The target was an SCP orthologue domain-containing protein from the bacterium Bifidobacterium aquikefiri, and the sequence used may represent a single domain of it. The site combined helical and loop surfaces, including a loop near the start of the chain, a later stretch with both nonpolar and polar side chains, and the C-terminal tail.

Target sequence: MQQWAEGARRMLPAQAGEEERSRFVSPDLPRAVWAMSVRYSLYLLQLRAPGPGVEVRVAPWGAVKILDGPASDPHNLTPPDVIELEPDVWLRLACGITTWSEEKQAGHISAIGERDDLSRLLPLV

Starting nanobody sequence: QVQLQESGGGLVQAGGSLTLSCAVSGLTSSIHAVGWFRQAPGKEREFVAAITVILGITYYTDSVKGRFTISRDNAKNTVFLQMNSLKPEDTAVYYCAAFLLGVDGRAYKQEVYGYWGQGTQVTVSS

Computed backbone of the complex, before any changes:
Amino acid sequence: MQQWAEGARRMLPAQAGEEERSRFVSPDLPRAVWAMSVRYSLYLLQLRAPGPGVEVRVAPWGAVKILDGPASDPHNLTPPDVIELEPDVWLRLACGITTWSEEKQAGHISAIGERDDLSRLLPLV
Amino acid sequence: QVQLQESGGGLVQAGGSLTLSCAVSGLTSSIHAVGWFRQAPGKEREFVAAITVILGITYYTDSVKGRFTISRDNAKNTVFLQMNSLKPEDTAVYYCAAFLLGVDGRAYKQEVYGYWGQGTQVTVSS
């Protein structure tokens, strides 16, 4: 997690203000750093909001289920609640570099179902 | 659950420098960021600078960029605001505040800060 955040911090201007678009960083880092950071941050998310209700996918490195509610089940005709994010989008959110609404307005959040807003669980670090 | 105490305020000549400190105690593991805000007489409280506790990501308002530097001493749970090239317009009460994990928002918005210090006066004379 810290290696990813250090890479992202180097792309942010040291003295720049609150300019939002300059914060959509995606650092060039080894795949192992991406994988470990995604898996760890998804683990933290699940700890904060355990449950089977919503699947959060950050391909290719991980997915977790979080929040209360019934799991998706074809026998009960329960549609899945799924949130899908690119790894850089997810890690920016987890680190508090960007907000949920900023990433959503940029079209970076793919969500199916009613539970489609994780803003009250973020940041994680 | 989180306590913040500012120190280091005082009177300084224009062009001078001053270092503010914010000592943070209590449930410090719940903190995402520490920020500095200031309020001049008759004005609204405004954002100055913030630093994220674990990752060290920094934020500054435009009027202080290049003059102020926020930093953190991990060993002492202390956040510093180094203020250089001070101007009379920097005269204000300076507050530090804590922005907790799980609160969604930008570090420049005072509404995301759940805990505040009592403030320290900075006066810059011409």

Residues were numbered sequentially along each chain, without an antibody numbering scheme. All structures and outcomes came from computational predictions of the complex and its interface, and none was measured.

In the starting model, the nanobody's CDR3 ran along the target's tail, with Gly102 and Val103 forming backbone hydrogen bonds to target Pro123 and Leu122. His32 of CDR1 met the same tail. Ile54, Leu55 and Ile57 of CDR2 covered target Val125, Ala5, Cys95 and Ile97, while framework residues lay against the target loop from Ala14 to Glu18. This nanobody was the initial working design, and each variant was built from and compared with the working design of the time.

Leu55→Ile/Asp104→Ala was a probable impairment of predicted binding. In CDR2, Leu55 had rested on target Ala5 and Cys95, and in CDR3, Asp104 had touched target Ser119 and hydrogen-bonded to the Trp100 backbone. The variant could not be placed reliably on the target. Alanine cannot form a side-chain hydrogen bond, which offered a plausible explanation, although the two substitutions were not separated.

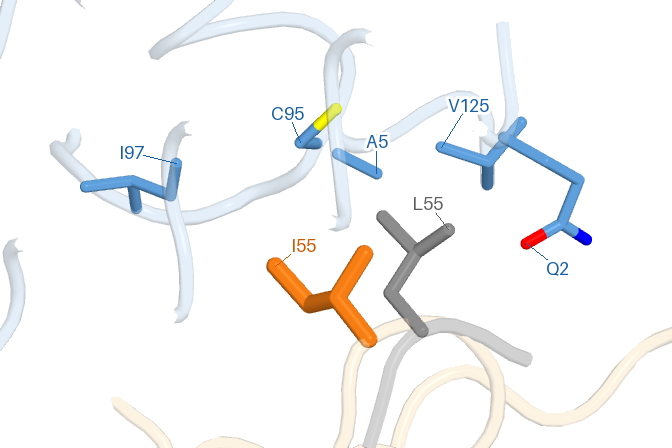
Leu55→Ile beside target Gln2, Ala5, Cys95, Ile97 and Val125, with the old side chain gray, the new one orange and target residues blue. Only one of the repeated predictions is pictured each time, with dashes for its possible hydrogen bonds; some don't hold up in repeat predictions, and the text doesn't count them.

Predicted affinity was compromised by Arg106→Lys/Tyr108→Asp. Of these CDR3 residues, Arg106 had formed a salt bridge with target Glu102 and lain against Thr99, despite the nearby positive charge of Arg23, while Tyr108 had covered target Glu18. No dependable binding mode emerged. Lysine retained the charge but lacked arginine's flat hydrogen-bonding group, and the aspartate may have been repelled by Glu18.

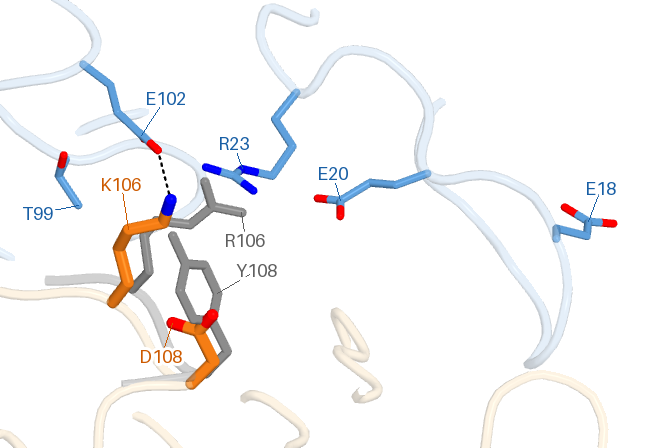
Arg106→Lys/Tyr108→Asp with target Glu18, Glu20, Arg23, Thr99 and Glu102.

Gly56→Trp/Asp104→Asn/Arg106→Asp seemed to diminish modelled affinity greatly, and left the complex uncertain. Gly56 of CDR2 had only grazed target Arg9, and tryptophan added considerable bulk there. Asn104 removed a negative charge, while Asp106 put an acid where arginine had paired with target Glu102. Repulsion was a reasonable inference, but any of the three could have contributed.

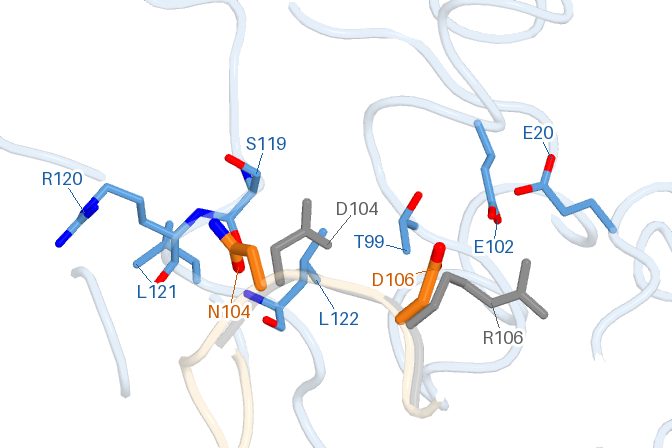
Asp104→Asn/Arg106→Asp, overlaid on the working design's pose, with target Glu20, Thr99, Glu102 and Ser119 to Leu122.

For His32→Thr/Ile57→Asp, the prediction was a severe impairment. His32 had lain against target Pro123 and hydrogen-bonded to the Val125 backbone, and Ile57 had made a nonpolar contact with target Ile97. The variant had no well-defined position. Threonine was probably too short to replace histidine, and a carboxylate is costly to bury against a hydrocarbon side chain.

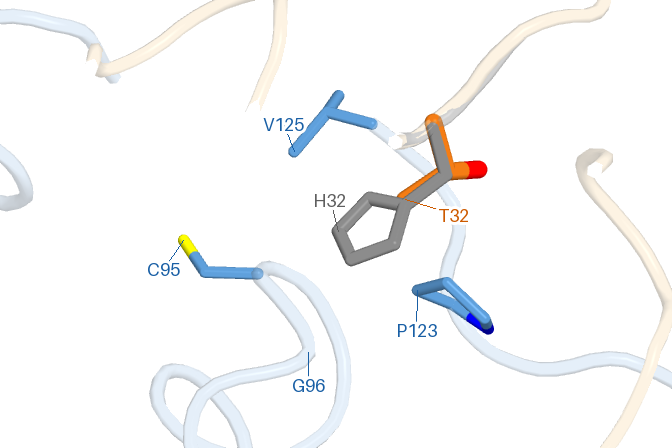
His32→Thr, overlaid on the working design's pose, with target Cys95, Gly96, Pro123 and Val125.

With Val103→Trp/Tyr108→Arg, computed affinity was essentially unaltered. Trp103 kept the hydrogen bond to target Leu122, as suited an interaction made between backbones. Arg108 lost the tyrosine's contact with target Glu18 and found no steady partner, despite its complementary charge. The contact at 108 therefore appeared dispensable, unless the tryptophan compensated for it. The working design was retained.

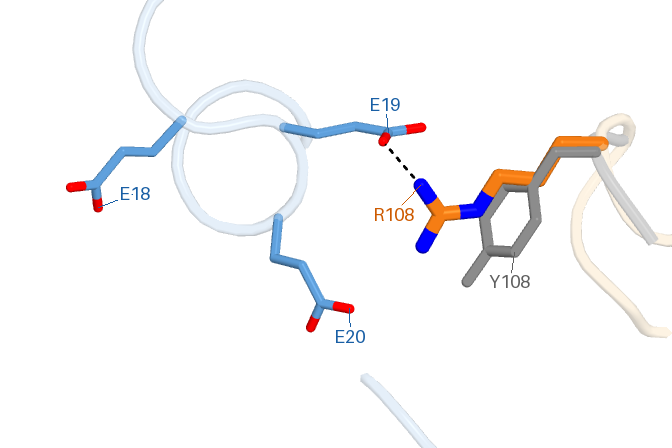
Tyr108→Arg near target Glu18, Glu19 and Glu20.

Tyr59→Lys/Leu101→Tyr appeared to reduce predicted affinity sharply. Tyr59 of CDR2 had leaned on target Arg23, and Leu101 of CDR3 on target Leu124 and Val125. No reliable complex was obtained. Lysine may have been repelled by Arg23, and a rigid aromatic ring may have fitted the tail less well than an aliphatic chain.

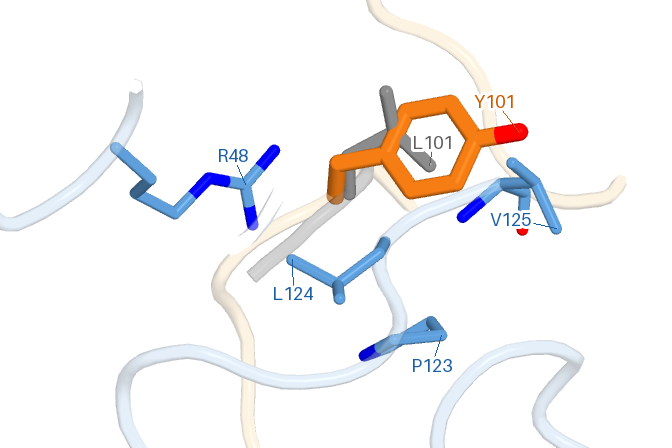
Leu101→Tyr, overlaid on the working design's pose, with target Arg48, Pro123, Leu124 and Val125.

Leu55→Tyr/Asp104→Gln probably impaired binding, according to the prediction, and its orientation on the target was unresolved. Tyrosine may have been too large for the leucine's place against target Ala5 and Cys95. Glutamine could still hydrogen-bond near target Trp100 but, like alanine and asparagine before it, lacked the charge of Asp104.

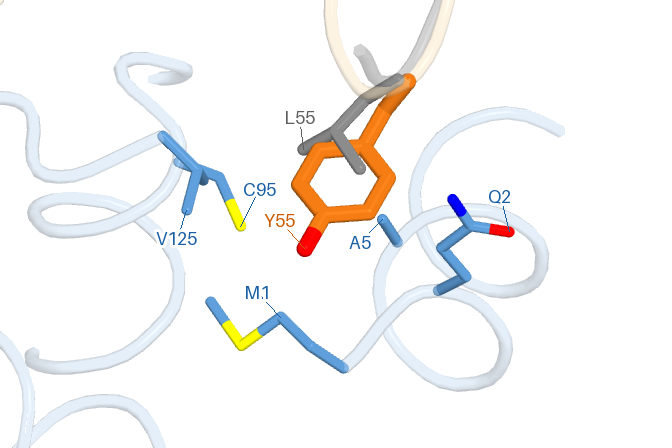
Leu55→Tyr, overlaid on the working design's pose, with target Met1, Gln2, Ala5, Cys95 and Val125.

Expected affinity was heavily compromised by Val103→Pro/Arg106→Tyr, which yielded no trustworthy arrangement of the two proteins. Proline has no amide hydrogen and restricts the main chain, so it may have disrupted the backbone pairing of residue 103 with target Leu122. Tyrosine, meanwhile, could not reproduce the salt bridge to target Glu102.

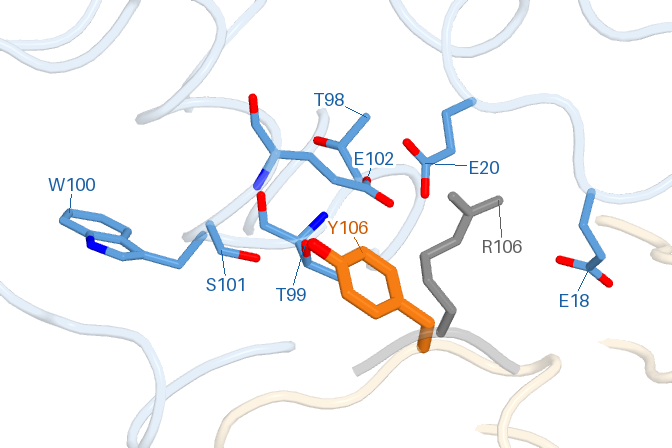
Arg106→Tyr, overlaid on the working design's pose, with target Glu18, Glu20 and Thr98 to Glu102.

Ser29→Leu/His32→Ala/Val103→Thr seemed to weaken computed binding markedly, again without a credible placement. Ser29 of CDR1 had made no consistent contact, and threonine could in principle preserve Val103's backbone bond to target Leu122, though with a more polar side chain. Loss of the histidine ring from target Pro123 and Val125 was the most evident liability, but it was not tested alone.

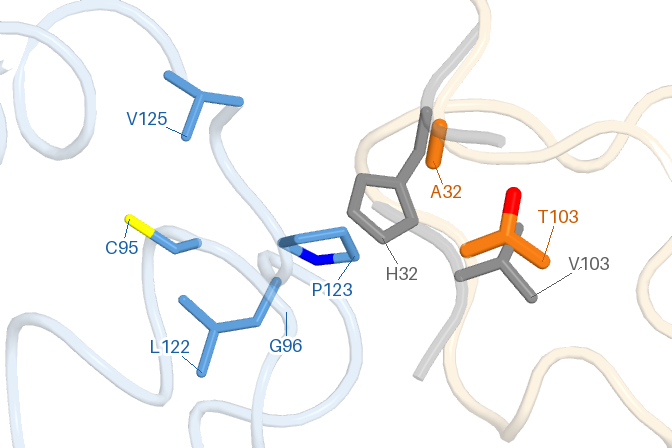
His32→Ala/Val103→Thr with target Cys95, Gly96, Leu122, Pro123 and Val125.

Tyr59→Ser/Val103→Ile was a probable improvement in modelled binding. Ser59 gave up the tyrosine's contact with target Arg23 and only brushed Ala14, while Ile103 maintained the backbone bond to target Leu122. These contacts did not explain the gain, although they suggested that a ring at 59 was unnecessary. The variant became the working design.

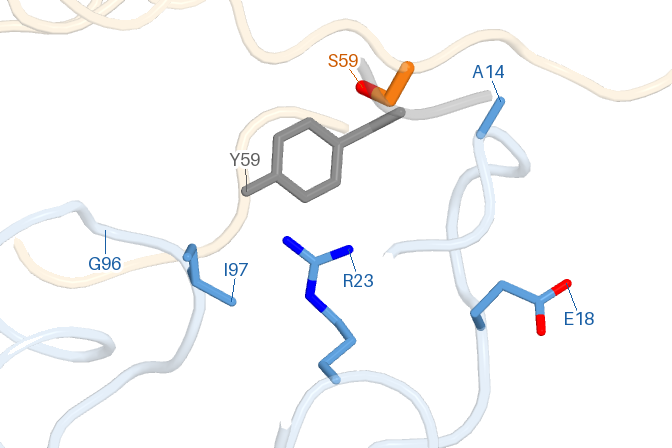
Tyr59→Ser with target Ala14, Glu18, Arg23, Gly96 and Ile97.

Predicted affinity improved with Ser59→Asp/Leu101→Lys/Asp104→Glu. Asp59 formed a salt bridge with target Arg23. Lys101 lost the leucine's contact with target Pro123 but stayed against Leu124 and Val125, presumably through its methylene chain. The longer Glu104 remained beside target Thr99 and Ser119 and exchanged the bond to Trp100 for hydrogen bonds to the backbone and side chain of Ser101. The added polar interactions may have accounted for the gain, and all three substitutions were carried forward.

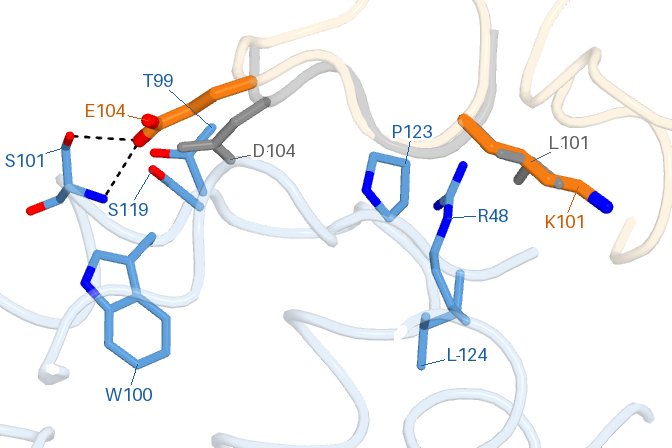
Leu101→Lys/Asp104→Glu with target Arg48, Thr99, Trp100, Ser101, Ser119, Pro123 and Leu124.

Ser29→Asp/Leu55→Ile appeared to enhance modelled affinity. Residue 29 had no steady contact before or after. Ile55 stayed on target Ala5 and Cys95 but lost the contacts that leucine had made with Gln2 and Val125 in the working design, so the contacts offered no clear reason for the gain. Both substitutions were adopted. Isoleucine was evidently acceptable here, which pointed to Asp104→Ala, or the different background, as the difficulty in the first variant.

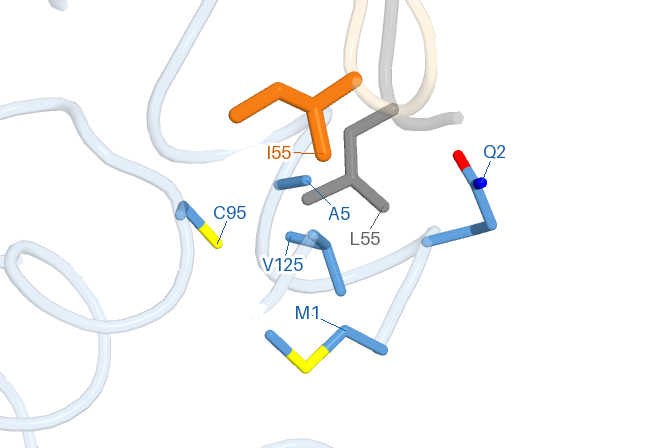
Leu55→Ile with target Met1, Gln2, Ala5, Cys95 and Val125.

Asp59→Tyr/Arg106→His probably made no net difference to predicted binding. In the working design, Asp59 no longer bridged to target Arg23 and merely grazed Ala16, and Tyr59 likewise made only faint contacts. His106 stayed against target Arg23, Thr99 and Glu102, replacing the salt bridge with a hydrogen bond to Glu102 and easing the like-charge encounter with Arg23, effects that may have cancelled. Elsewhere, nanobody Phe47 and Tyr108 reached target Ala16, and Tyr108 left Glu18 and hydrogen-bonded to Arg23. The variant was not adopted.

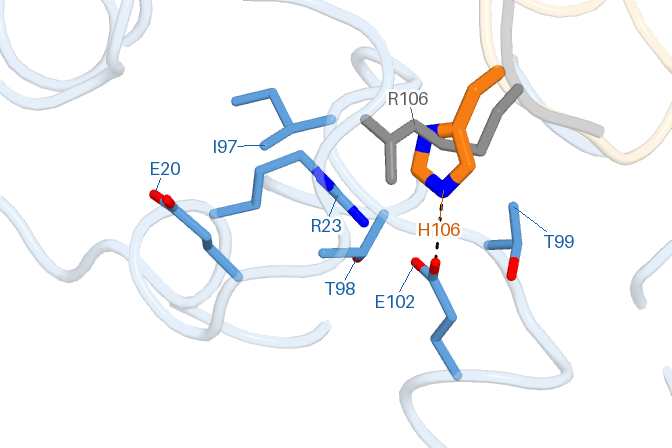
Arg106→His with target Glu20, Arg23, Ile97, Thr98, Thr99 and Glu102.

Computed affinity was strongly compromised by Ile55→Leu/Lys101→Leu, which restored both original leucines. Leu55 added target Val125 to its contacts with Ala5 and Cys95. Leu101 remained on target Leu124 and Val125 and gained a backbone hydrogen bond to Arg48, while the backbone of nanobody Gly56 bonded to target Arg9. The added contacts did not account for the decline, which indicated that Ile55, Lys101 or both mattered in this background.

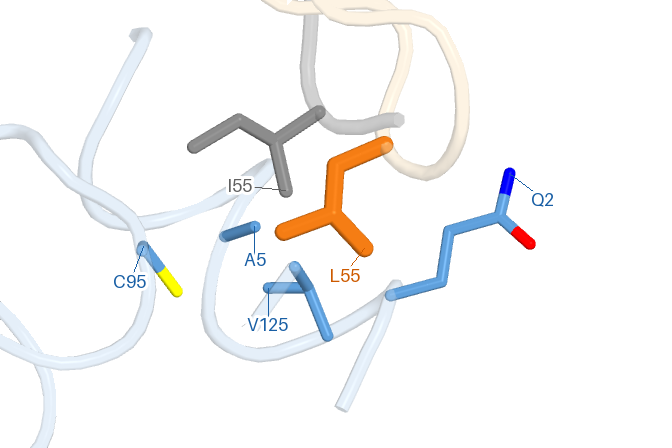
Ile55→Leu with target Gln2, Ala5, Cys95 and Val125.

His32→Phe/Lys101→Leu seemed to lower predicted affinity substantially, and the complex was poorly defined. Phenylalanine offered a ring to target Pro123 but could not replace histidine's hydrogen bond to the Val125 backbone. Leu101, at the position facing target Leu124 and Val125, was shared with the preceding variant, so the loss could not be assigned to residue 32 alone.

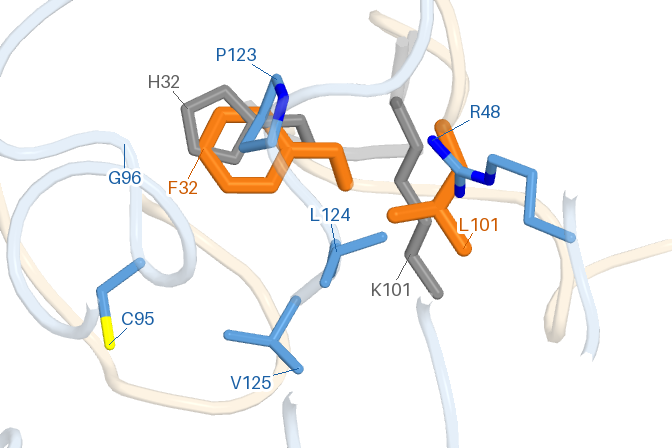
His32→Phe/Lys101→Leu with target Arg48, Cys95, Gly96, Pro123, Leu124 and Val125.

The best design overall thus carried Ser29→Asp/Leu55→Ile/Tyr59→Asp/Leu101→Lys/Val103→Ile/Asp104→Glu relative to the start. It was predicted to bind far better than the starting nanobody, and its interface was modelled with confidence.

Final nanobody sequence: QVQLQESGGGLVQAGGSLTLSCAVSGLTDSIHAVGWFRQAPGKEREFVAAITVIIGITDYTDSVKGRFTISRDNAKNTVFLQMNSLKPEDTAVYYCAAFLKGIEGRAYKQEVYGYWGQGTQVTVSS

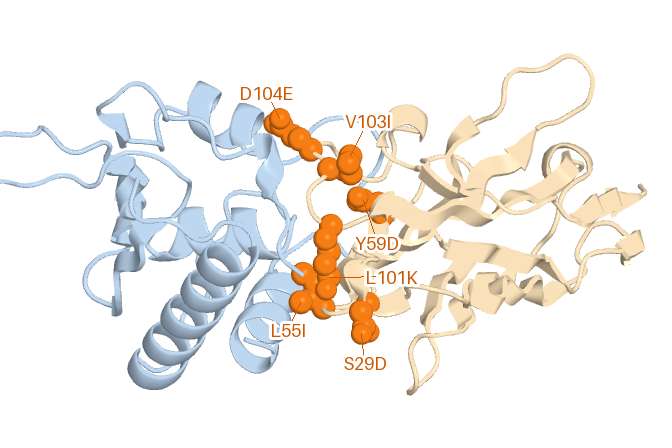
The whole final complex, with the target pale blue, the nanobody pale orange and side chains that differ from the start as orange spheres.

Although no substitution was tested alone, the predictions favored a binder that held the target's tail through backbone hydrogen bonds from Gly102 and residue 103, with His32 supplying both a ring and a hydrogen bond. Isoleucine suited position 103 and tryptophan was tolerated, while lysine was preferred at 101, against target Leu124 and Val125. In CDR2 they favored aliphatic side chains: Ile54 on target Val125, Ile55 on Ala5 and Cys95, and Ile57 on Arg9, Leu12 and Ile97. Framework Lys65 held target Gln15 and Ala16 but was never varied.

On the polar side of the site, the predictions favored an acid at 104, with glutamate reaching target Ser101, and arginine or histidine at 106 to engage target Glu102. Positions 59 and 108 were more permissive, and the benefit of Asp29, if any, remained unexplained. The choices to avoid, each seen only in combination, were replacement of His32, a neutral residue at 104, lysine, aspartate or tyrosine at 106, and proline or threonine at 103. The same caution applied to bulky rings at 55, 56 or 101, a return to leucine at 101, acids at 57 or 108, and lysine at 59 beside target Arg23.